# Mutating a nanobody against the RNA-binding protein YhbY

The nanobody studied here covers a helix face and neighbouring loops of YhbY, a ribosome assembly RNA-binding protein from Myxococcia. The helix presents charges of both signs, while the loops offer hydrophobic side chains, further charges and exposed backbone. Every structure and effect on binding described here is computed rather than measured.

Target sequence: MSSKLTPRQLRDLRGQGHKLKALVRIGKDGINDSVIAAVDRALSDHELVKVKLIQGCLLDKDEAAQALAKDTRSILVQRIGRTSLLFRKKPPEKKQEKKPVKKPVKKLGGKLGGKPGRKPGKRPLRKDR

Starting nanobody: QVQLVESGGGLVQAGGSLRLSCAASGFTIGNYYTAWYRQAPGKEREWVAAIVSRDGDTKYADSVKGRFTISRDNAKNTVYLQMNSLKPEDTAVYYCYVLFDRAYWGQGTQVTVSA

Predicted complex (target, then binder):
């Protein structure tokens, strides 16, 4: 199961990311479980998430970007300065009881290899996708 | 498997000294970012000291500046925190942190400073 993106896909994601605001900020507390959980939730909600190292963060911007992608099992799409753009396709769900799915939404079925460390006790937030 | 194991904690009287060690296995610490954090009972974990990646510059929280020294011995793959002039408010569990290919945390070592 490949998680690689084509050059066209990467270009499209970078274009989409251009106007995003950072949803998660990392300060002097570094990359910890709280940060990873916040990025994981944001990726589950939005698939494309911007993260910023704010003033006070002593982490190297390249090393932090790579670590964030690895810790969240996401793809580092772009890093510009202290801002990283991460992508993780939502895992395909076995939603046999998902009510309104007249036609299987196979375009939503891609797998990104994430372990489901995201969200025990959180319902699939956006069901109507 | 990457591991960080802290040691050197214990009970010490105010004014005393301790040296914490954080031994790494499964990777070479090299010039990666390394830091110490601490968490006192009932408080949030706080950053204490760091060696910044690549250039090796050291940084300290104001509350420990002049009393604590972070250092690294690459031959032993170990990071140290020398803690001098200890105060009761330094009582906490101390955690080692390394940003290698991801963030790694040690299990912590208890430091207790009695009046």
């Amino acid at each position: 199961m490949s998680s690689k993106l084509t050059p066209r896909q990467l270009r499209d994601l970078r274009g989409q990311g251009h106007k995003l605001k950072a949803l998660v900020r990392i300060g002097k507390d570094g990359i910890n479980d709280s940060v990873i959980a916040a990025v994981d939730r944001a990726l589950s909600d939005h698939e494309l998430v911007k993260v910023k190292l704010i003033q006070g963060c002593l982490l190297d911007k390249d090393e932090a970007a790579q670590a964030l992608a690895k810790d969240t099992r996401s793809i580092l799409v772009q890093r510009i300065g202290r801002t990283s753009l991460l992508f993780r396709k939502k895992p395909p769900e076995k939603k046999q009881e998902k009510k309104p799915v007249k036609k299987p939404v196979k375009k939503l079925g891609g797998k990104l290899g994430g372990k489901p460390g995201r969200k025990p006790g959180k319902r699939p937030l956006r069901k109507d996708r | 498997q990457v591991q960080l194991v802290e040691s050197g904690g214990g009970l010490v009287q105010a004014g005393g000294s301790l040296r914490l060690s954080c031994a790494a296995s499964g990777f070479t610490i090299g010039n990666y970012y390394t830091a110490w954090y601490r968490q006192a009972p009932g408080k949030e974990r706080e950053w204490v000291a760091a060696i910044v990646s690549r250039d090796g510059d050291t940084k300290y929280a104001d509350s420990v500046k002049g009393r604590f020294t972070i250092s690294r011995d690459n031959a032993k793959n170990t990071v140290y925190l020398q803690m001098n002039s200890l105060k009761p408010e330094d009582t906490a569990v101390y955690y080692c942190y390394v940003l290698f290919d991801r963030a790694y945390w040690g299990q912590g070592t208890q430091v207790t400073v009695s009046a």

Target residues are always labelled as such; all others belong to the binder. Along the helix, S53 hydrogen-bonds to target E63, while D101 and R102 form salt bridges with target K70 and D71, respectively. Y33, W47 and K59 gather around target L58, and Y37 and Y97 hydrogen-bond to the backbone of the loop spanning target K28 to I31. Each candidate is compared with the reference, the best design so far, which is initially the starting nanobody.

Candidate 1. Binding after Y32K, in CDR1, is predicted to be better than that of the reference. The tyrosine only grazes target E63, whereas the lysine forms a salt bridge with it. Placing a positive charge beside this acidic helix residue probably accounts for the gain. Y32K is carried forward.

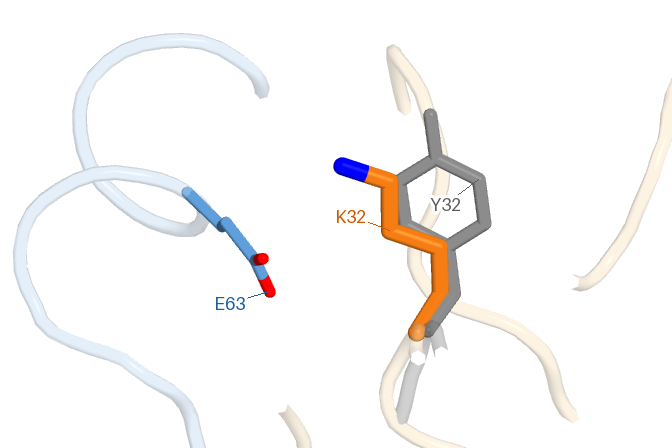
Y32K beside target E63, with the old side chain in gray, the new one in orange and the target in blue. In every panel, a dashed line is a polar contact in that particular model; the text follows the consensus of the predictions, so the two can differ.

Candidate 2. The D101S variant's affinity is estimated to be lower than the reference's. In CDR3, the aspartate rests against target K70 and pairs with its charge. Serine is neutral and only brushes target Q66, A67 and K70, so the missing salt bridge is the likely cost. D101 stays.

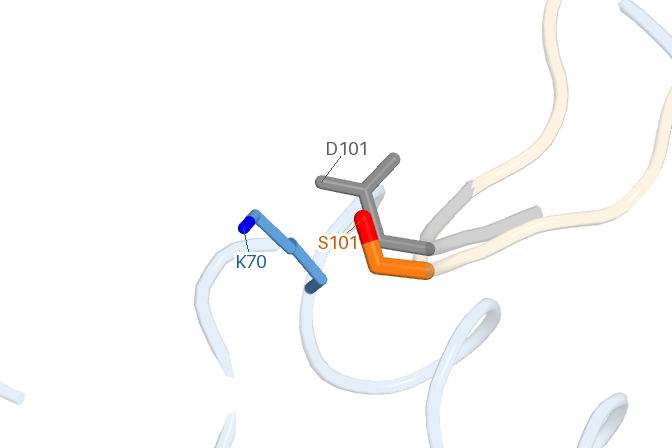
D101S beside target K70.

Candidate 3. With R54Y in CDR2 and R102E in CDR3, modelled recognition of the target is far poorer. Position 54 trades a salt bridge with target D60 for packing against it and a hydrogen bond to target E63. Position 102 loses its salt bridge with target D71 and brings a negative charge near that aspartate. Either change could hurt, and neither is kept.

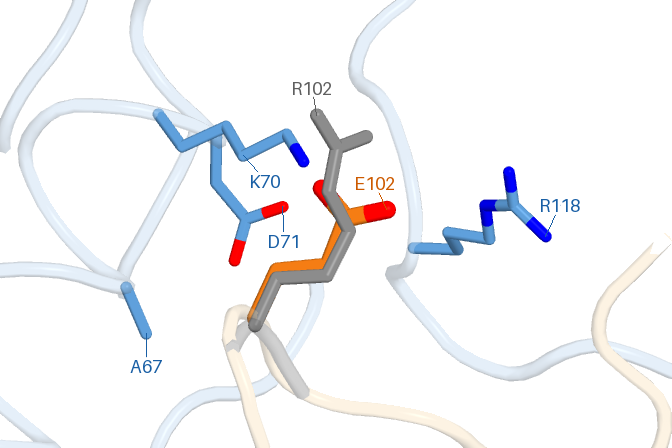
R102E with target A67, K70, D71 and R118, the old binder laid onto the new pose.

Candidate 4. Following D101N, the nanobody is expected to bind more weakly. Asparagine has nearly the shape of aspartate but no charge, and the salt bridge to target K70 gives way to faint contact with the helix. This close comparison suggests that the charge itself matters. The reference is unchanged.

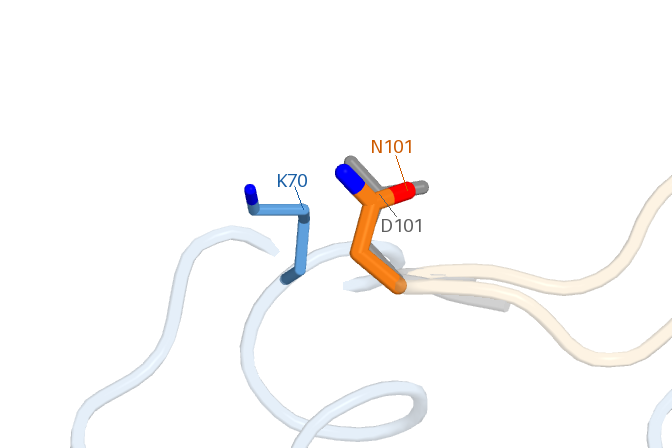
D101N beside target K70.

Candidate 5. Combining Y33N in CDR1 with D101Q gives a far weaker predicted binder. In the reference, the Y33 ring lies against target L58 and L59, and D101 pairs with target K70. The variant cannot be placed reliably on the target, so its contacts are unknown. Removing both a ring and a charge is a plausible cause, and the pair is dropped.

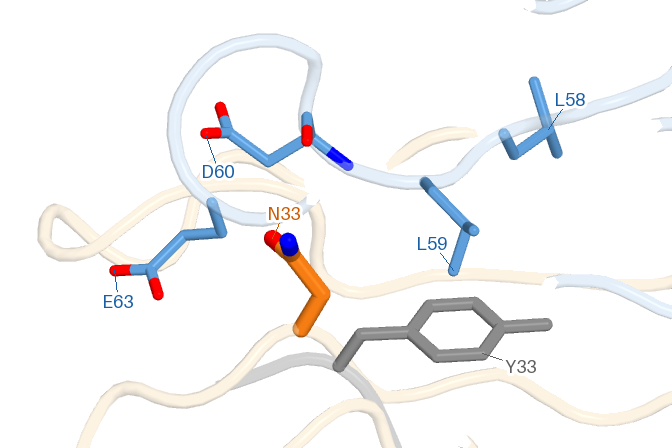
Y33N with target L58, L59, D60 and E63.

Candidate 6. Binding after L99V and R102S, both in CDR3, is computed to be better than that of the reference. The smaller valine still meets target L59 and E63 but no longer reaches target A64 and A67. Serine replaces the arginine's salt bridge to target D71 with a hydrogen bond and removes a positive charge from beside target K70. Elsewhere, K32 loses its salt bridge, and D101 keeps its charge pairing with target K70 but not its packing. Relief of repulsion or crowding may outweigh these losses, though neither mutation can be credited alone. Both join Y32K in the new reference.

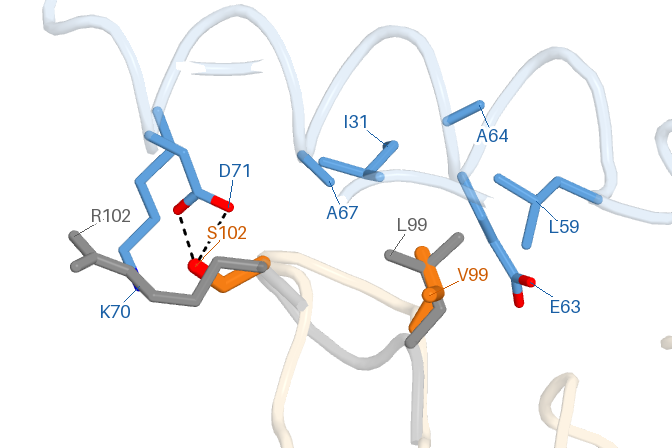
L99V and R102S with target I31, L59, E63, A64, A67, K70 and D71.

Candidate 7. The affinity of the D101V variant is estimated to be lower. Valine cannot pair with target K70 and hardly reaches the helix, while V99 loses contact with target L59. K32 regains its salt bridge to target E63, apparently without making up the difference. The aspartate is retained.

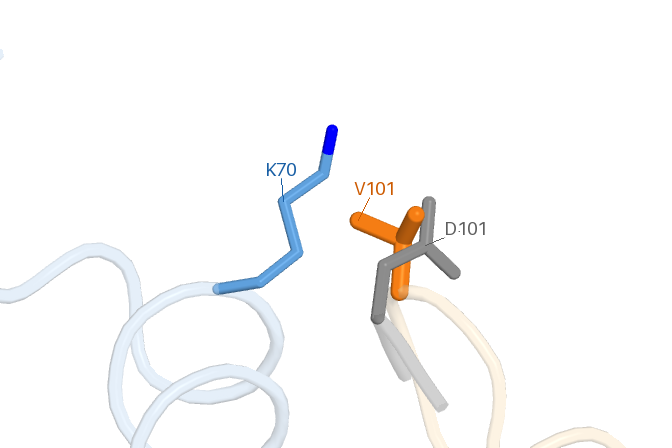
D101V beside target K70.

Candidate 8. With K59W in CDR2 and S102N, predicted recognition is much poorer than in the reference. K59 had rested on target L58, and S102 had hydrogen-bonded to target D71. Both replacements are bulkier, but no dependable bound structure emerges, so contacts cannot explain the result. Both are discarded.

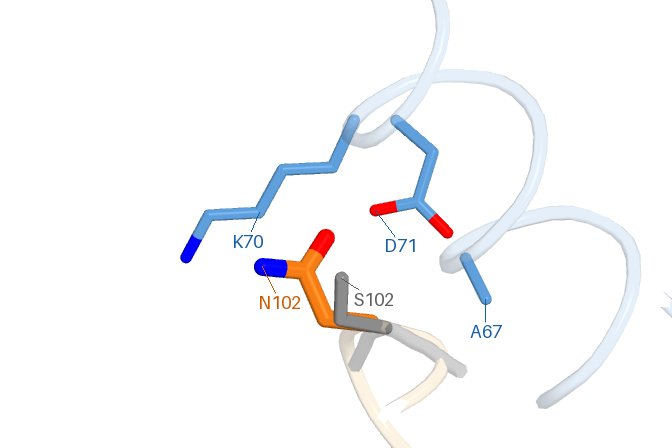
S102N with target A67, K70 and D71.

Candidate 9. Following K32R and Y33W, the nanobody is predicted to bind far more weakly. In the reference, K32 skims target E63 and Y33 covers target L58 and L59. The mutations preserve charge and aromatic character while enlarging adjacent CDR1 residues. Crowding is conceivable, but the variant's placement is too uncertain to show it. The reference stands.

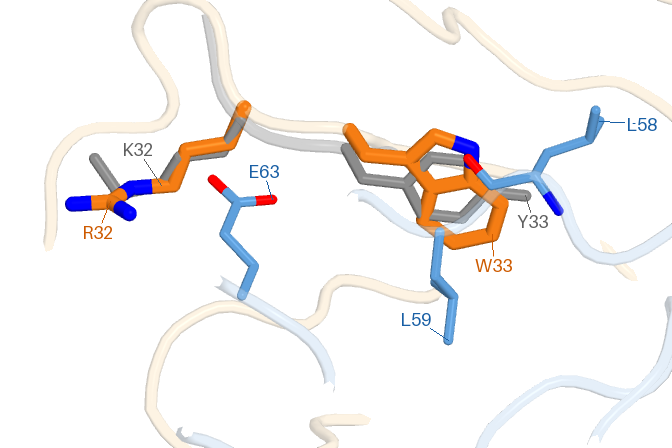
Y33W and K32R with target L58, L59 and E63, the variant laid onto the earlier design's pose.

Candidate 10. The variant carrying K32T and S102V is a much weaker binder in the model. Threonine, like the lysine before it, makes little contact with target E63. Valine lies against target K70 and D71 but cannot supply the serine's hydrogen bond. A nonpolar group probably suits these charged neighbours poorly, although the lost charge at position 32 may contribute too. Y97 gains packing against target I31, but the candidate is set aside.

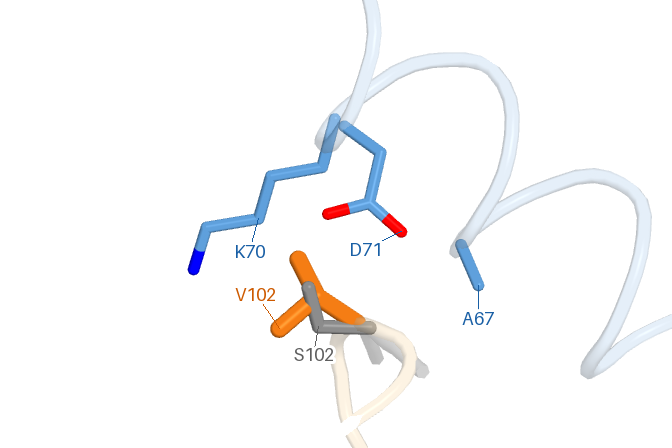
S102V with target A67, K70 and D71.

Candidate 11. Binding after K32R and the CDR3 mutation Y104L is predicted to be worse. Arginine settles against target E63, while leucine makes no lasting target contact where the tyrosine had grazed target K70. D101 gains packing against target K70, and V99 loses it against target L59. These mixed changes point to no clear cause, and neither mutation is kept.

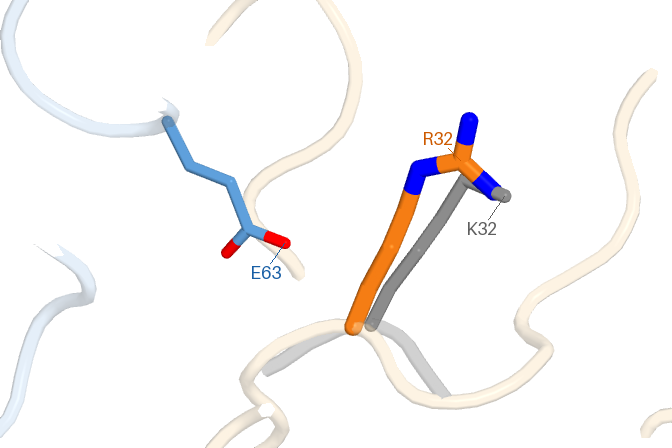
K32R beside target E63.

Candidate 12. With D101L and S102T, estimated affinity is far lower than the reference's. Threonine preserves the hydrogen bond to target D71, but leucine gives up the salt bridge to target K70. A new salt bridge between R54 and target D62 does not appear to compensate. The loss fits the other replacements of D101, though threonine's extra methyl group may add to it. Both are rejected.

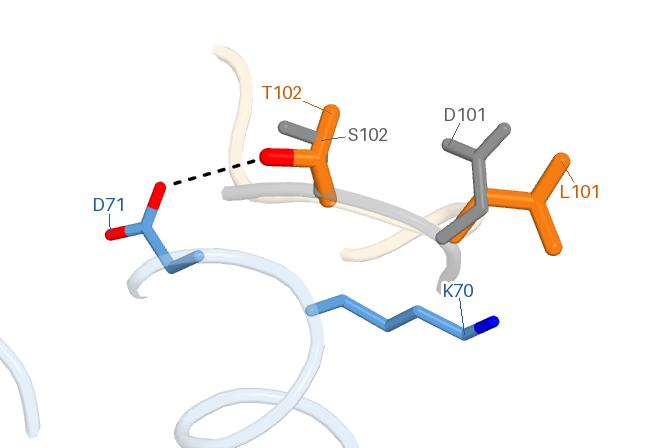
S102T and D101L with target K70 and D71, the old binder laid onto the new pose.

Candidate 13. In the S53A variant, modelled recognition is about equal to that of the reference. This CDR2 position loses its hydrogen bond to target E63, and alanine only skims target D60 and E63. The bond may be worth little, as is common where water can replace a partner, or new packing of Y97 against target I31 may offset it. The reference keeps S53.

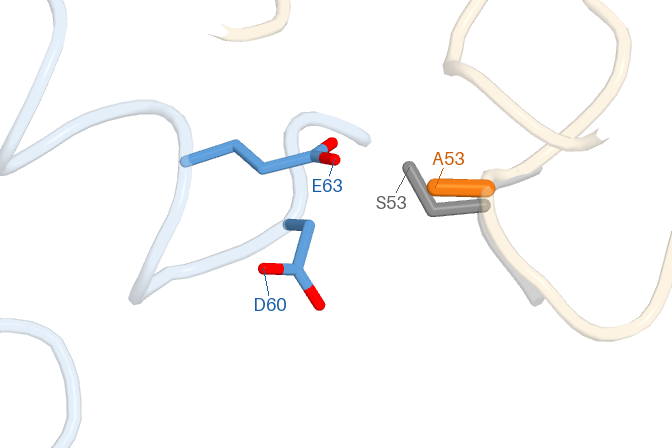
S53A with target D60 and E63.

Candidate 14. Following Y97F in CDR3, the nanobody is expected to bind much more weakly. Phenylalanine lies against target I31 but lacks the hydroxyl that bonded to its backbone. Framework residue Y37 also loses its hydrogen bond to the backbone of target K28, while S102 gains contact with target K70. The hydroxyl thus seems to help position the binder along this loop, and Y97 stays.

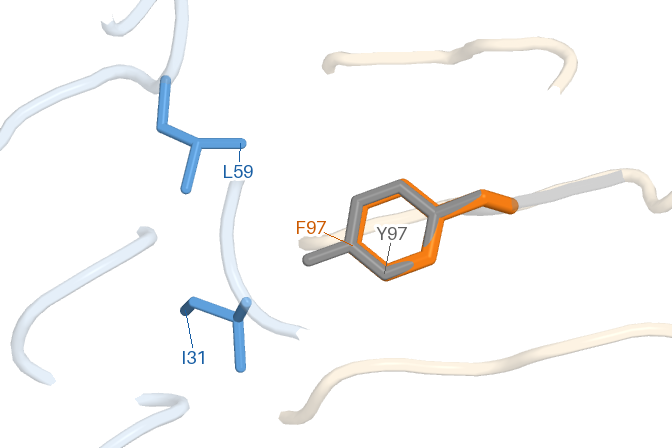
Y97F with target I31 and L59, the old binder laid onto the new pose.

Candidate 15. Y33F is predicted to be about as effective a binder as the reference. Phenylalanine covers target L58 and L59 as tyrosine does, and Y97 gains packing against target I31. Here the ring appears sufficient, which shows how the cost of removing a hydroxyl depends on its partner. With no clear gain, Y33 remains.

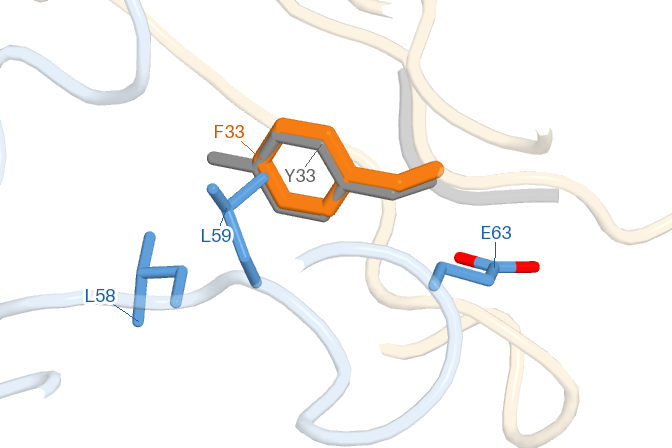
Y33F with target L58, L59 and E63.

Candidate 16. Binding after K32Y and S53T is computed to be worse than that of the reference. The restored tyrosine leans on target E63, while threonine loses the serine's hydrogen bond and finds no stable contact. V52 gains contact with target L58, but R54 loses its salt bridge to target D60. Since S53A is tolerated, the lost hydrogen bond alone is an unlikely explanation; the reversal at position 32 or threonine's bulk may matter more. Neither is adopted.

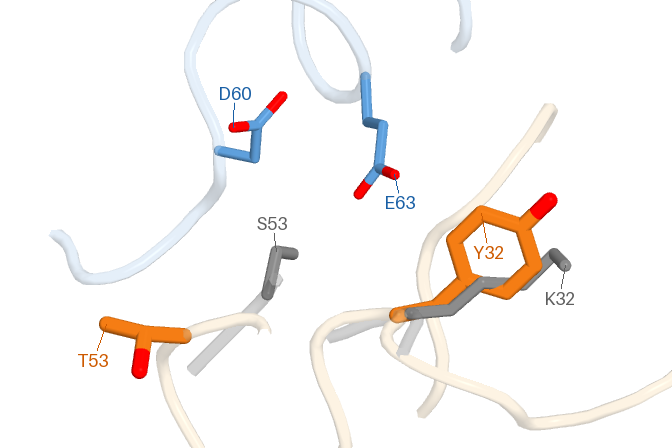
S53T and K32Y with target D60 and E63.

Candidate 17. The S102W variant's affinity is estimated to be far lower. Tryptophan spreads over target K70, D71 and K119 but forfeits the hydrogen bond to target D71. Although K32 recovers its salt bridge to target E63, a large ring seems a poor match for this charged patch. S102 is kept.

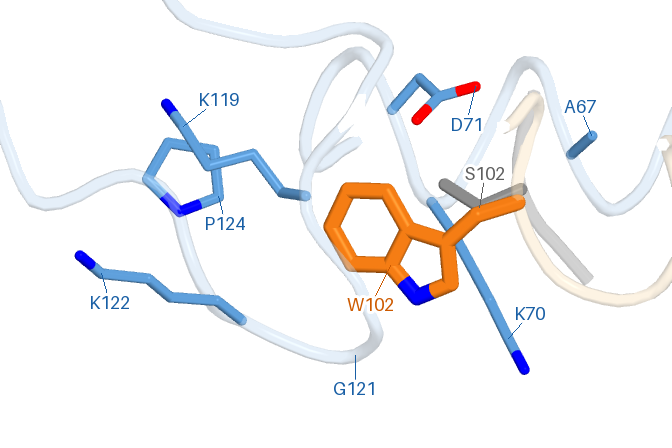
S102W with target A67, K70, D71, K119, G121, K122 and P124, the old binder laid onto the new pose.

The best design overall is candidate 6, which carries Y32K, L99V and R102S. It is predicted to bind better than the starting nanobody, and its interface is modelled with moderate confidence.

Final nanobody: QVQLVESGGGLVQAGGSLRLSCAASGFTIGNKYTAWYRQAPGKEREWVAAIVSRDGDTKYADSVKGRFTISRDNAKNTVYLQMNSLKPEDTAVYYCYVVFDSAYWGQGTQVTVSA

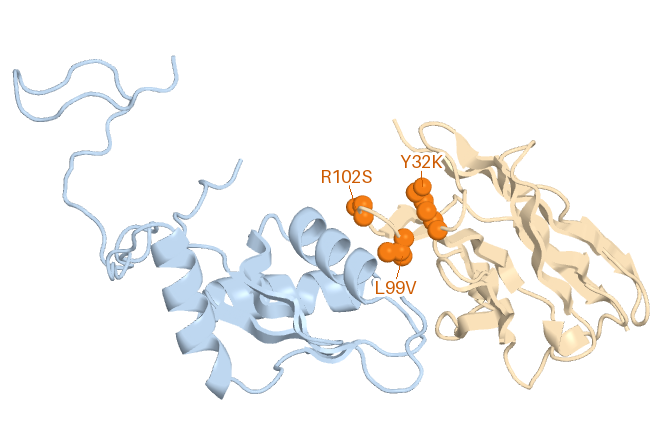
The final complex, with the target in pale blue, the binder in pale orange and the side chains changed by Y32K, L99V and R102S as orange spheres.

Against the YhbY helix, the predictions favor a negative charge at binder position 101, facing target K70: every neutral replacement tried fares worse. They also favor a compact hydrophobic residue at 99 together with a small hydrogen-bonding serine at 102, facing target D71, though these gains are seen only as a pair. Lysine is preferred to tyrosine at 32, near target E63, even though its salt bridge comes and goes.

Against the loops, the predictions favor tyrosine at 97, with its hydroxyl on the backbone of target I31, and either tyrosine or phenylalanine at 33, over target L58 and L59. Y37, W47, R54, K59, A103 and W105 also carry the modelled interface but are not tested individually, while the S53 hydroxyl appears dispensable. The clearest changes to avoid are neutralizing D101, removing the Y97 hydroxyl and placing a bulky ring at 102. Acidic or other nonpolar residues at 102 also look unfavorable, although that evidence comes from paired mutations.